Mutating a nanobody against a lasso peptide biosynthesis B2 protein

The target is the lasso peptide biosynthesis B2 protein of Microbulbifer elongatus, or possibly one domain of it.

Target sequence: MTWLRDGQPRGRPQFKIVDIYRFFVSVGYAVLSKRLLHFRKIVSLADKSRKSAPPAGSVSIESLAALVRIFDWLRPFAFKKTDECFLYCWALSRFLGKYGIYPSWVFAVQEQPFAAHCWLQHESYVLTDIPFNLRRMTPILVI

The binder is a 113-residue nanobody, numbered sequentially along its chain.

Starting sequence: DVQLQASGGGSVQAGGSLRLSCVASQNILKFIYLGWYRQVPGSQRERVALIFIDTPRYAGSVEGRFTISRDNAKNSIYLQMNNLKPEDSAVYYCRAAPKPSYWGQGTQVTVSS

A model of the two together, with the target as the first chain:
């Protein structure tokens, strides 16, 4: 697995006003749905949305990385990056969906010490985490 | 604190079946991870089956023979064990996790040749 953003510039990404709009709409939906719905329902909605998506054409890794950079640049203005990998993955999945991109949502566990974690992944690229930090995680659900 | 009470173990001939039960003292729906583990003396506990959210998963050695299930109304988790083999003999523990992780007290399963 490769970190999608490895070697990417750290400064302000190039973005359009539509990217800002799509970001806040997606984060607003994710935050509200997390407050109003049980996590089981959110997982069900994500699974249905991905399975109902039109077949994607080739996804450019450069385009995907650029979108994730935009999301990560804007995210601190909307919510803090916390131990809540669920909200981050849910919000980012909604944002990427505005561009017709539907990465896998991987849920994994580690035994010693016990921990549960989730991330978004496209092929061998991890969008949300440095892959070395996931080396002891065992995937148990992919949607 | 959540308490998990495991039961249903016993002795059975190879090829037989047993059904393990684990009753929780609180609503099991608050846990995203529910599982069954087993331990032979001198070995580490090994995961046998789990339900993550609503998705069951199994160790390769028991797939097709064991079925994990849940009854939310009874706050109970079950492990149906079919076609038992002597190597399935162990103490079986249920688990509810995370935040925090809880264990049942264990129930002995003994499978004779």
């Amino acid at each position: 697995m490769t970190w999608l953003r490895d070697g990417q510039p750290r400064g302000r990404p190039q973005f359009k006003i539509v990217d800002i709009y799509r970001f806040f709409v997606s984060v607003g939906y994710a935050v509200l749905s997390k407050r109003l719905l049980h996590f089981r329902k959110i997982v069900s909605l994500a699974d249905k949305s991905r399975k109902s998506a039109p077949p994607a054409g080739s996804v450019s890794i450069e385009s995907l990385a650029a979108l994730v950079r935009i999301f990560d640049w804007l995210r601190p203005f909307a919510f803090k990056k916390t131990d809540e990998c669920f909200l981050y993955c849910w919000a980012l999945s909604r944002f990427l969906g505005k561009y017709g991109i539907y990465p896998s949502w991987v849920f994994a566990v580690q035994e010693q010490p016990f921990a549960a974690h989730c991330w978004l992944q496209h092929e061998s690229y991890v969008l949300t985490d440095i892959p070395f930090n996931l080396r002891r995680m065992t995937p148990i659900l992919v949607i | 604190d959540v308490q998990l009470q495991a039961s249903g173990g016993g002795s059975v001939q190879a090829g037989g079946s047993l059904r393990l039960s684990c009753v929780a003292s609180q609503n099991i729906l608050k846990f995203i991870y529910l599982g069954w583990y087993r331990q032979v003396p001198g070995s580490q506990r090994e995961r046998v089956a789990l339900i993550f959210i609503d998705t069951p998963r199994y160790a390769g050695s028991v797939e097709g023979r064991f079925t994990i299930s849940r009854d939310n109304a009874k706050n109970s988790i079950y492990l149906q064990m079919n076609n038992l083999k002597p190597e399935d003999s162990a103490v079986y523990y249920c688990r509810a996790a995370p935040k925090p992780s809880y264990w049942g007290q264990g129930t002995q399963v003994t499978v004779s040749s």

The target's site spans a helix (F39, R40, V43, S44), strand residues (F107, A108, V109, A116, I140, L141) and loop residues (H38, E84, E111, F114). All structures and binding outcomes here are computer predictions, not measurements. Each mutant is made from, and compared with, the parent sequence, meaning the best design so far.

Is Y33T a favourable change for binding the target? No, it is predicted to be unfavourable. The binder's Y33, in CDR1, lies against the target's V109 and F114. With threonine there, no reliable pose emerges, perhaps because so short a side chain cannot cover that hydrophobic surface.

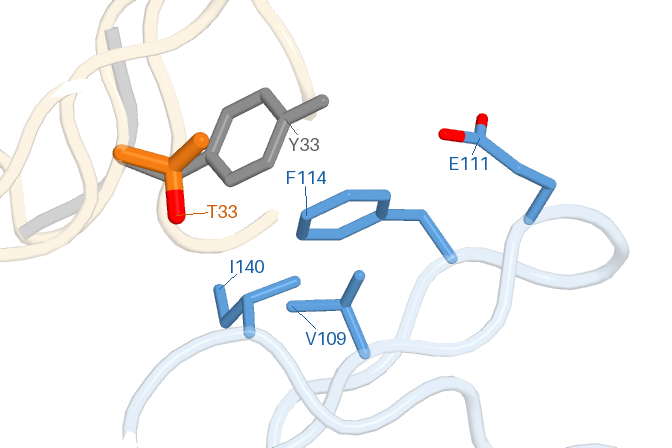
Y33T overlaid on the parent's pose near the target's V109 and F114, with the old side chain gray, the new one orange and target residues blue. Only one of the repeated predictions is pictured each time, with dashes for its possible hydrogen bonds; the description keeps to bonds found in a majority of the models.

Does L50F/R95N reduce the binder's predicted affinity? Yes, it seems to decrease. In the parent, L50 in CDR2 touches the target's I140, while R95 in CDR3 forms a salt bridge with the target's E111 and rests on F114. The mutant's placement is uncertain. Losing the charge or crowding I140 could each be responsible.

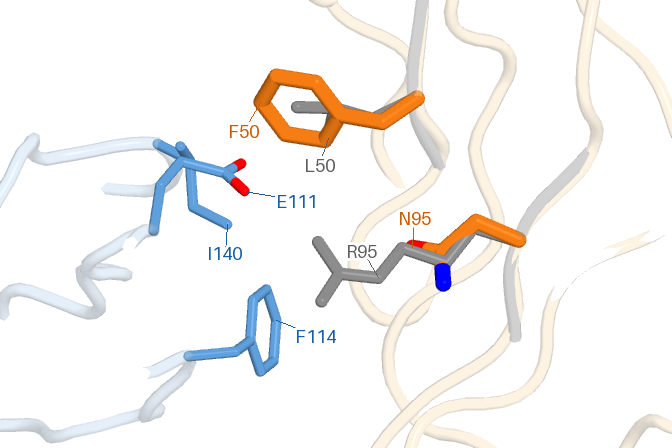
L50F/R95N overlaid on the parent's pose, with the target's E111, F114 and I140.

How would you characterise the outcome of T55P/P98A? Predicted binding is impaired, and the mutant has no dependable pose. The binder's T55 only grazes the target's L141, whereas P98 sits against the target's F114 and A116. Removing one proline and adding another may reshape both CDR2 and CDR3, but the effects cannot be separated.

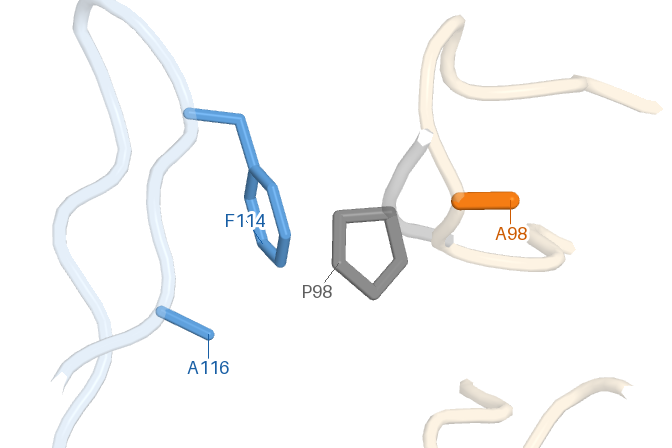
P98A overlaid on the parent's pose, with the target's F114 and A116.

Is D54Y a favourable change? No, the prediction is unfavourable. The binder's D54, in CDR2, forms a salt bridge with the target's R40. Tyrosine gives up that pairing and may be too bulky beside the helix, though the pose is too uncertain to tell.

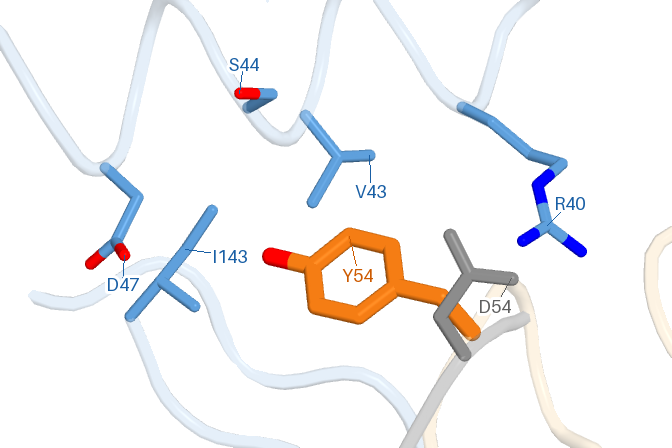
D54Y with the target's R40, V43 and S44.

Does Y33M/T55L reduce predicted affinity? Yes, it seems to fall, and the mutant cannot be placed with confidence. Methionine is hydrophobic, but lacks the flat ring that Y33 lays on the target's V109 and F114. That loss may matter, although leucine also adds bulk where T55 skims the target's L141.

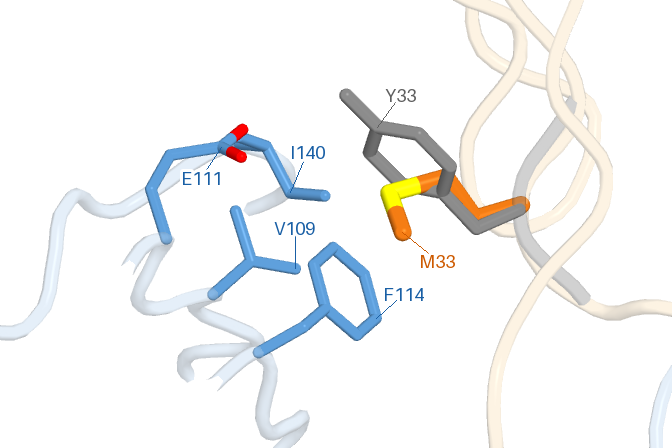
Y33M overlaid on the parent's pose, with the target's V109, E111 and F114.

What is the outcome of I32P/P56T? Predicted binding improves, and this mutant becomes the parent sequence. Proline at binder position 32 leans on the target's F39, as isoleucine did, and position 56 makes no lasting contact before or after. The contacts do not explain the gain. A stiffer CDR1 or a more relaxed CDR2 might.

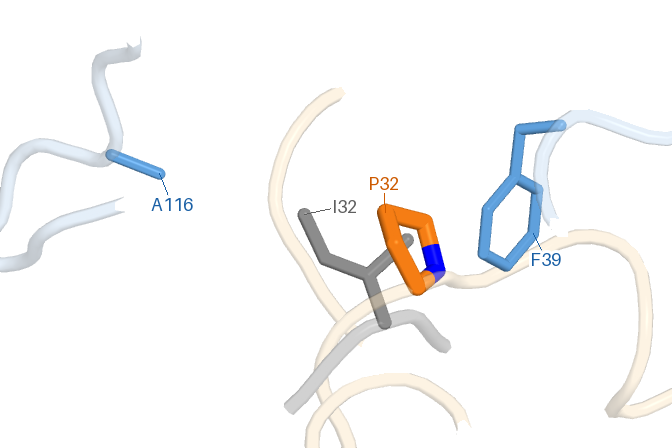
I32P with the target's F39 and A116.

Is Y33K/I53V a favourable change? No, it is predicted to be strongly unfavourable, with no trustworthy pose. Lysine puts a charge where Y33 meets the target's hydrophobic V109 and F114. Valine shortens I53, the CDR2 residue nestled against the target's F39, R40 and V43. Two hydrophobic patches are probably disturbed at once.

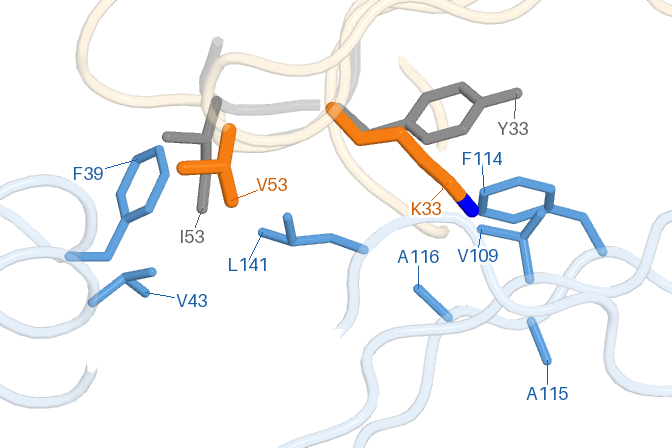
Y33K/I53V overlaid on the parent's pose, with the target's F39, V43, V109 and F114.

Does T55H/A97W reduce predicted affinity? Yes, it appears to drop. The binder's T55 brushes the target's I140 and L141, and A97 in CDR3 sits against the target's F114. Both replacements are larger, and tryptophan especially may not fit, but there is no firm pose to check this against.

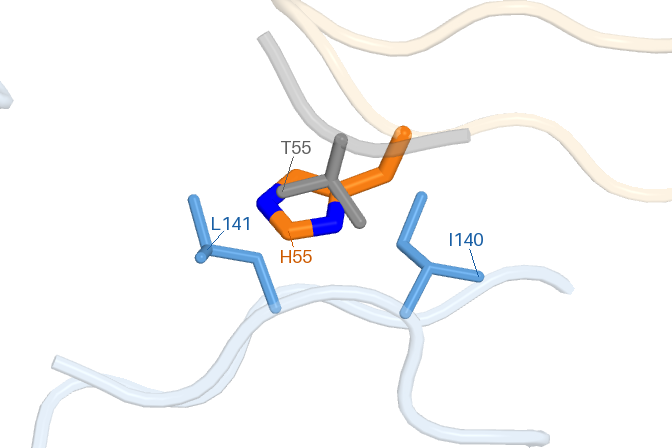
T55H with the target's I140 and L141.

How would you characterise D54T? Predicted binding improves, so the mutation is carried forward. The salt bridge to the target's R40 disappears, and threonine only lightly touches R40, V43 and L141. However, the backbones of the binder's L29 and F31 now hydrogen-bond to R40, and the binder's F52 trades the target's L141 for A108. A small neutral residue, unlike the bulky tyrosine, seems to let R40 engage CDR1.

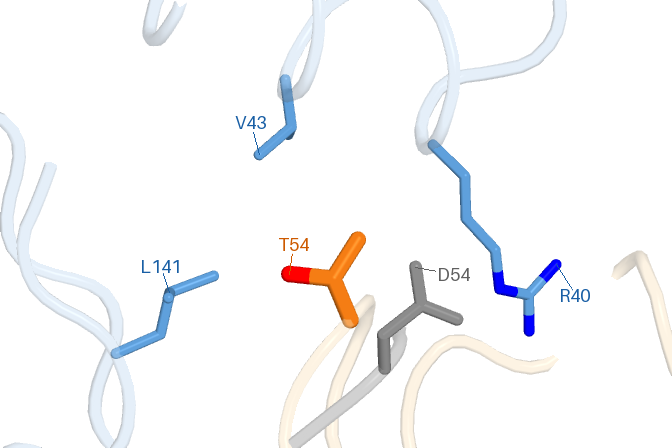
D54T with the target's R40, V43 and L141.

Is K30Y a favourable change? No, it is predicted to be unfavourable. The binder's K30, in CDR1, skims the target's H38 and F39, and tyrosine skims only F39. Both flanking residues, L29 and F31, lose their backbone hydrogen bonds to the target's R40, suggesting that the ring shifts the loop.

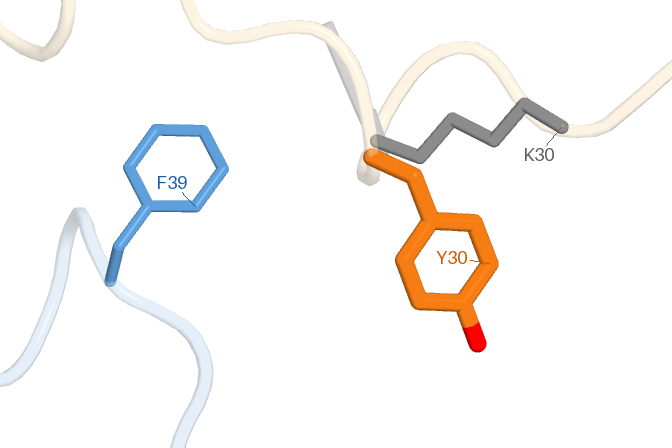
K30Y with the target's F39.

Does L29M/P98R reduce predicted affinity? No, it seems to increase, and both mutations join the parent sequence. The binder's L29 had backbone hydrogen bonds to the target's H38 and R40; M29 keeps the one to R40 and packs against H38. R98 gives up proline's snug contact with the target's F114 and A116 for glancing ones with F39, F114 and the oppositely charged E84. The binder's T54 settles against R40 and V43, while its framework Y37 stops packing against the target's E111. Neither mutation can be credited alone.

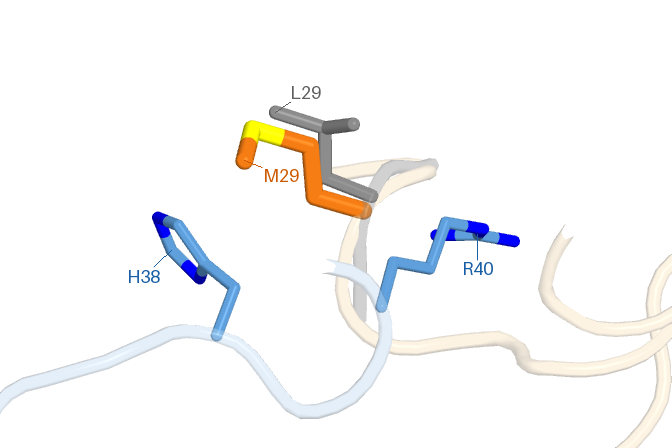
L29M with the target's H38 and R40.

What is the outcome of T54D? Predicted binding is greatly impaired. Aspartate restores the salt bridge to the target's R40, and the binder's Y37 and F52 regain contact with the target's E111 and L141, respectively. Yet position 54 no longer packs against V43, the binder's M29 and F31 lose their backbone bonds to R40, and M29 leaves the target's H38. The salt bridge apparently competes with a more valuable arrangement.

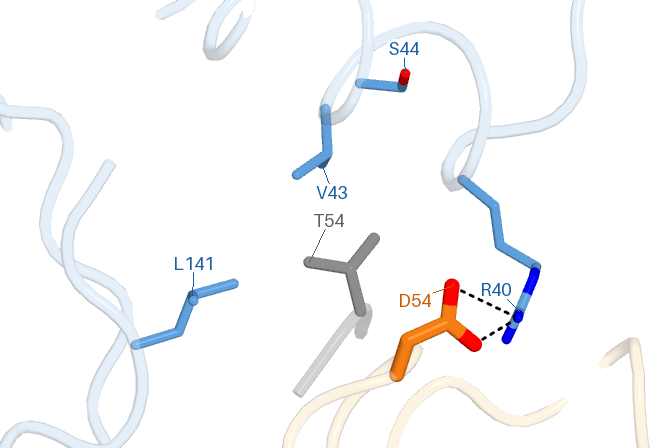
T54D with the target's R40, V43, S44 and L141.

Is I53F a favourable change? No, the prediction is unfavourable. The binder's I53 fits among the target's F39, R40, V43, F107 and L141. Phenylalanine keeps the backbone hydrogen bond to R40 and reaches the target's F86, but stops packing against R40 and L141. The binder's M29 also loses its bond to R40, so the larger ring may be nudging the binder out of position.

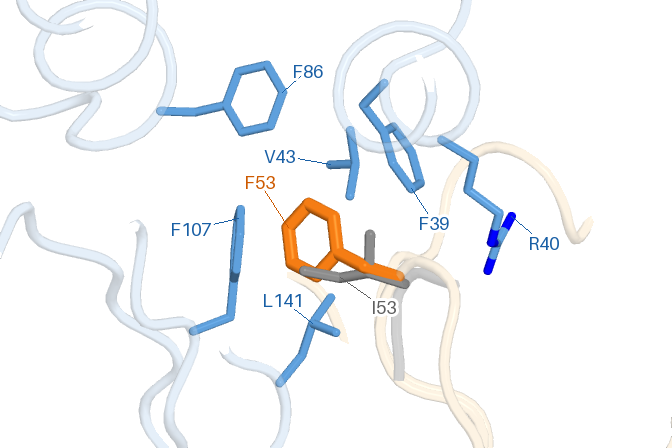
I53F with the target's F39, R40, V43, F86, F107 and L141.

Does L50I reduce predicted affinity? No, it seems to increase, and the mutation is kept. Both side chains rest on the target's I140, and the only other difference is that the binder's I53 stops packing against the target's R40. These contacts leave the gain unexplained, though isoleucine's branching may suit the local backbone.

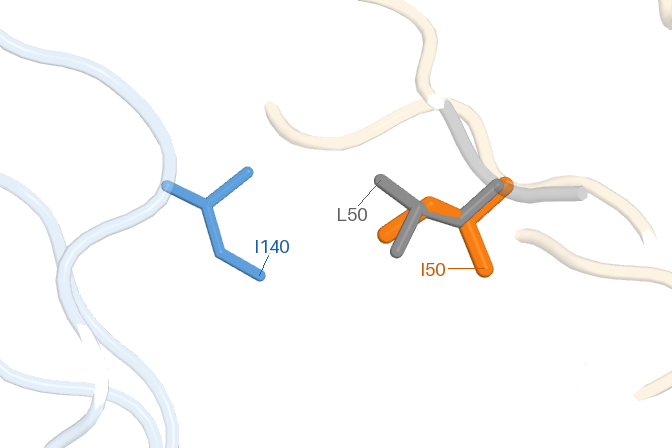
L50I with the target's I140.

How would you characterise I53Y/A97V? Predicted binding is greatly impaired, so the parent stays. Like phenylalanine, tyrosine at binder position 53 reaches the target's F86 and leaves L141, while V97 touches the target's F114 as alanine did. The binder's T55 gains contact with the target's I140, but binder residues 29, 31 and 53 all lose their backbone bonds to R40, and Y33 loses a hydrogen bond to the target's E111. The resemblance to I53F points to the ring, although valine may contribute.

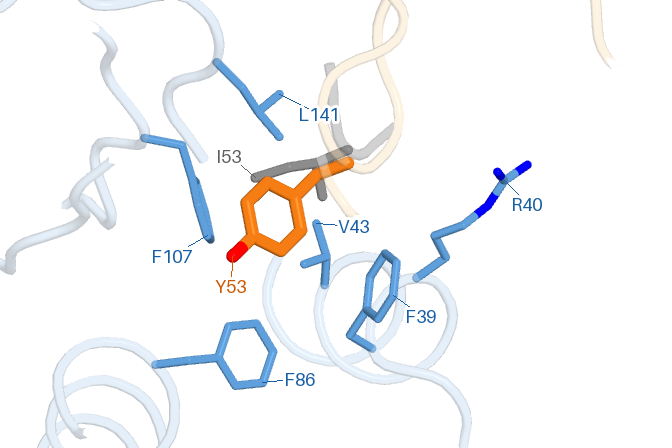
I53Y with the target's F39, R40, V43, F86, F107 and L141.

The best design overall carries L29M/I32P/L50I/D54T/P56T/P98R. It is predicted to bind far better than the starting sequence, with a confidently modelled interface.

Final sequence: DVQLQASGGGSVQAGGSLRLSCVASQNIMKFPYLGWYRQVPGSQRERVAIIFITTTRYAGSVEGRFTISRDNAKNSIYLQMNNLKPEDSAVYYCRAARKPSYWGQGTQVTVSS

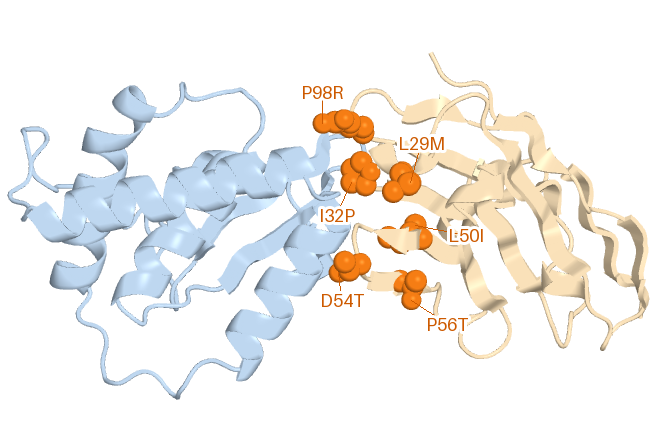
The whole final complex, with the target pale blue, the binder pale orange and side chains that differ from the start as orange spheres.

What does this target want from a binder? At its helix, the predictions favour backbone hydrogen bonds from the binder's M29, F31 and I53 to the target's R40, with a small neutral threonine at binder position 54. In the final model, M29 also packs against and hydrogen-bonds to the target's H38, and P32 rests on the target's F39.

On the hydrophobic surface, they favour binder isoleucines at 50, against the target's I140, and at 53, among F39, V43, F107 and L141. The binder's aromatic Y33 covers the target's V109 and F114, with the small A97 also on F114. The binder's F52, never mutated, spreads across the strands.

The target's acidic residues take polar and positive partners. Its E111 accepts hydrogen bonds from the binder's Y33 and Y37 and salt bridges from R47 and R95, and in the final model its E84 pairs with the binder's R98.

The predictions argue against aspartate or tyrosine at binder position 54, aromatic rings at 53, tyrosine at 30 and replacing Y33. Changes at 55, 95 and 97 fared poorly too, but only in double mutants, so that warning is weaker.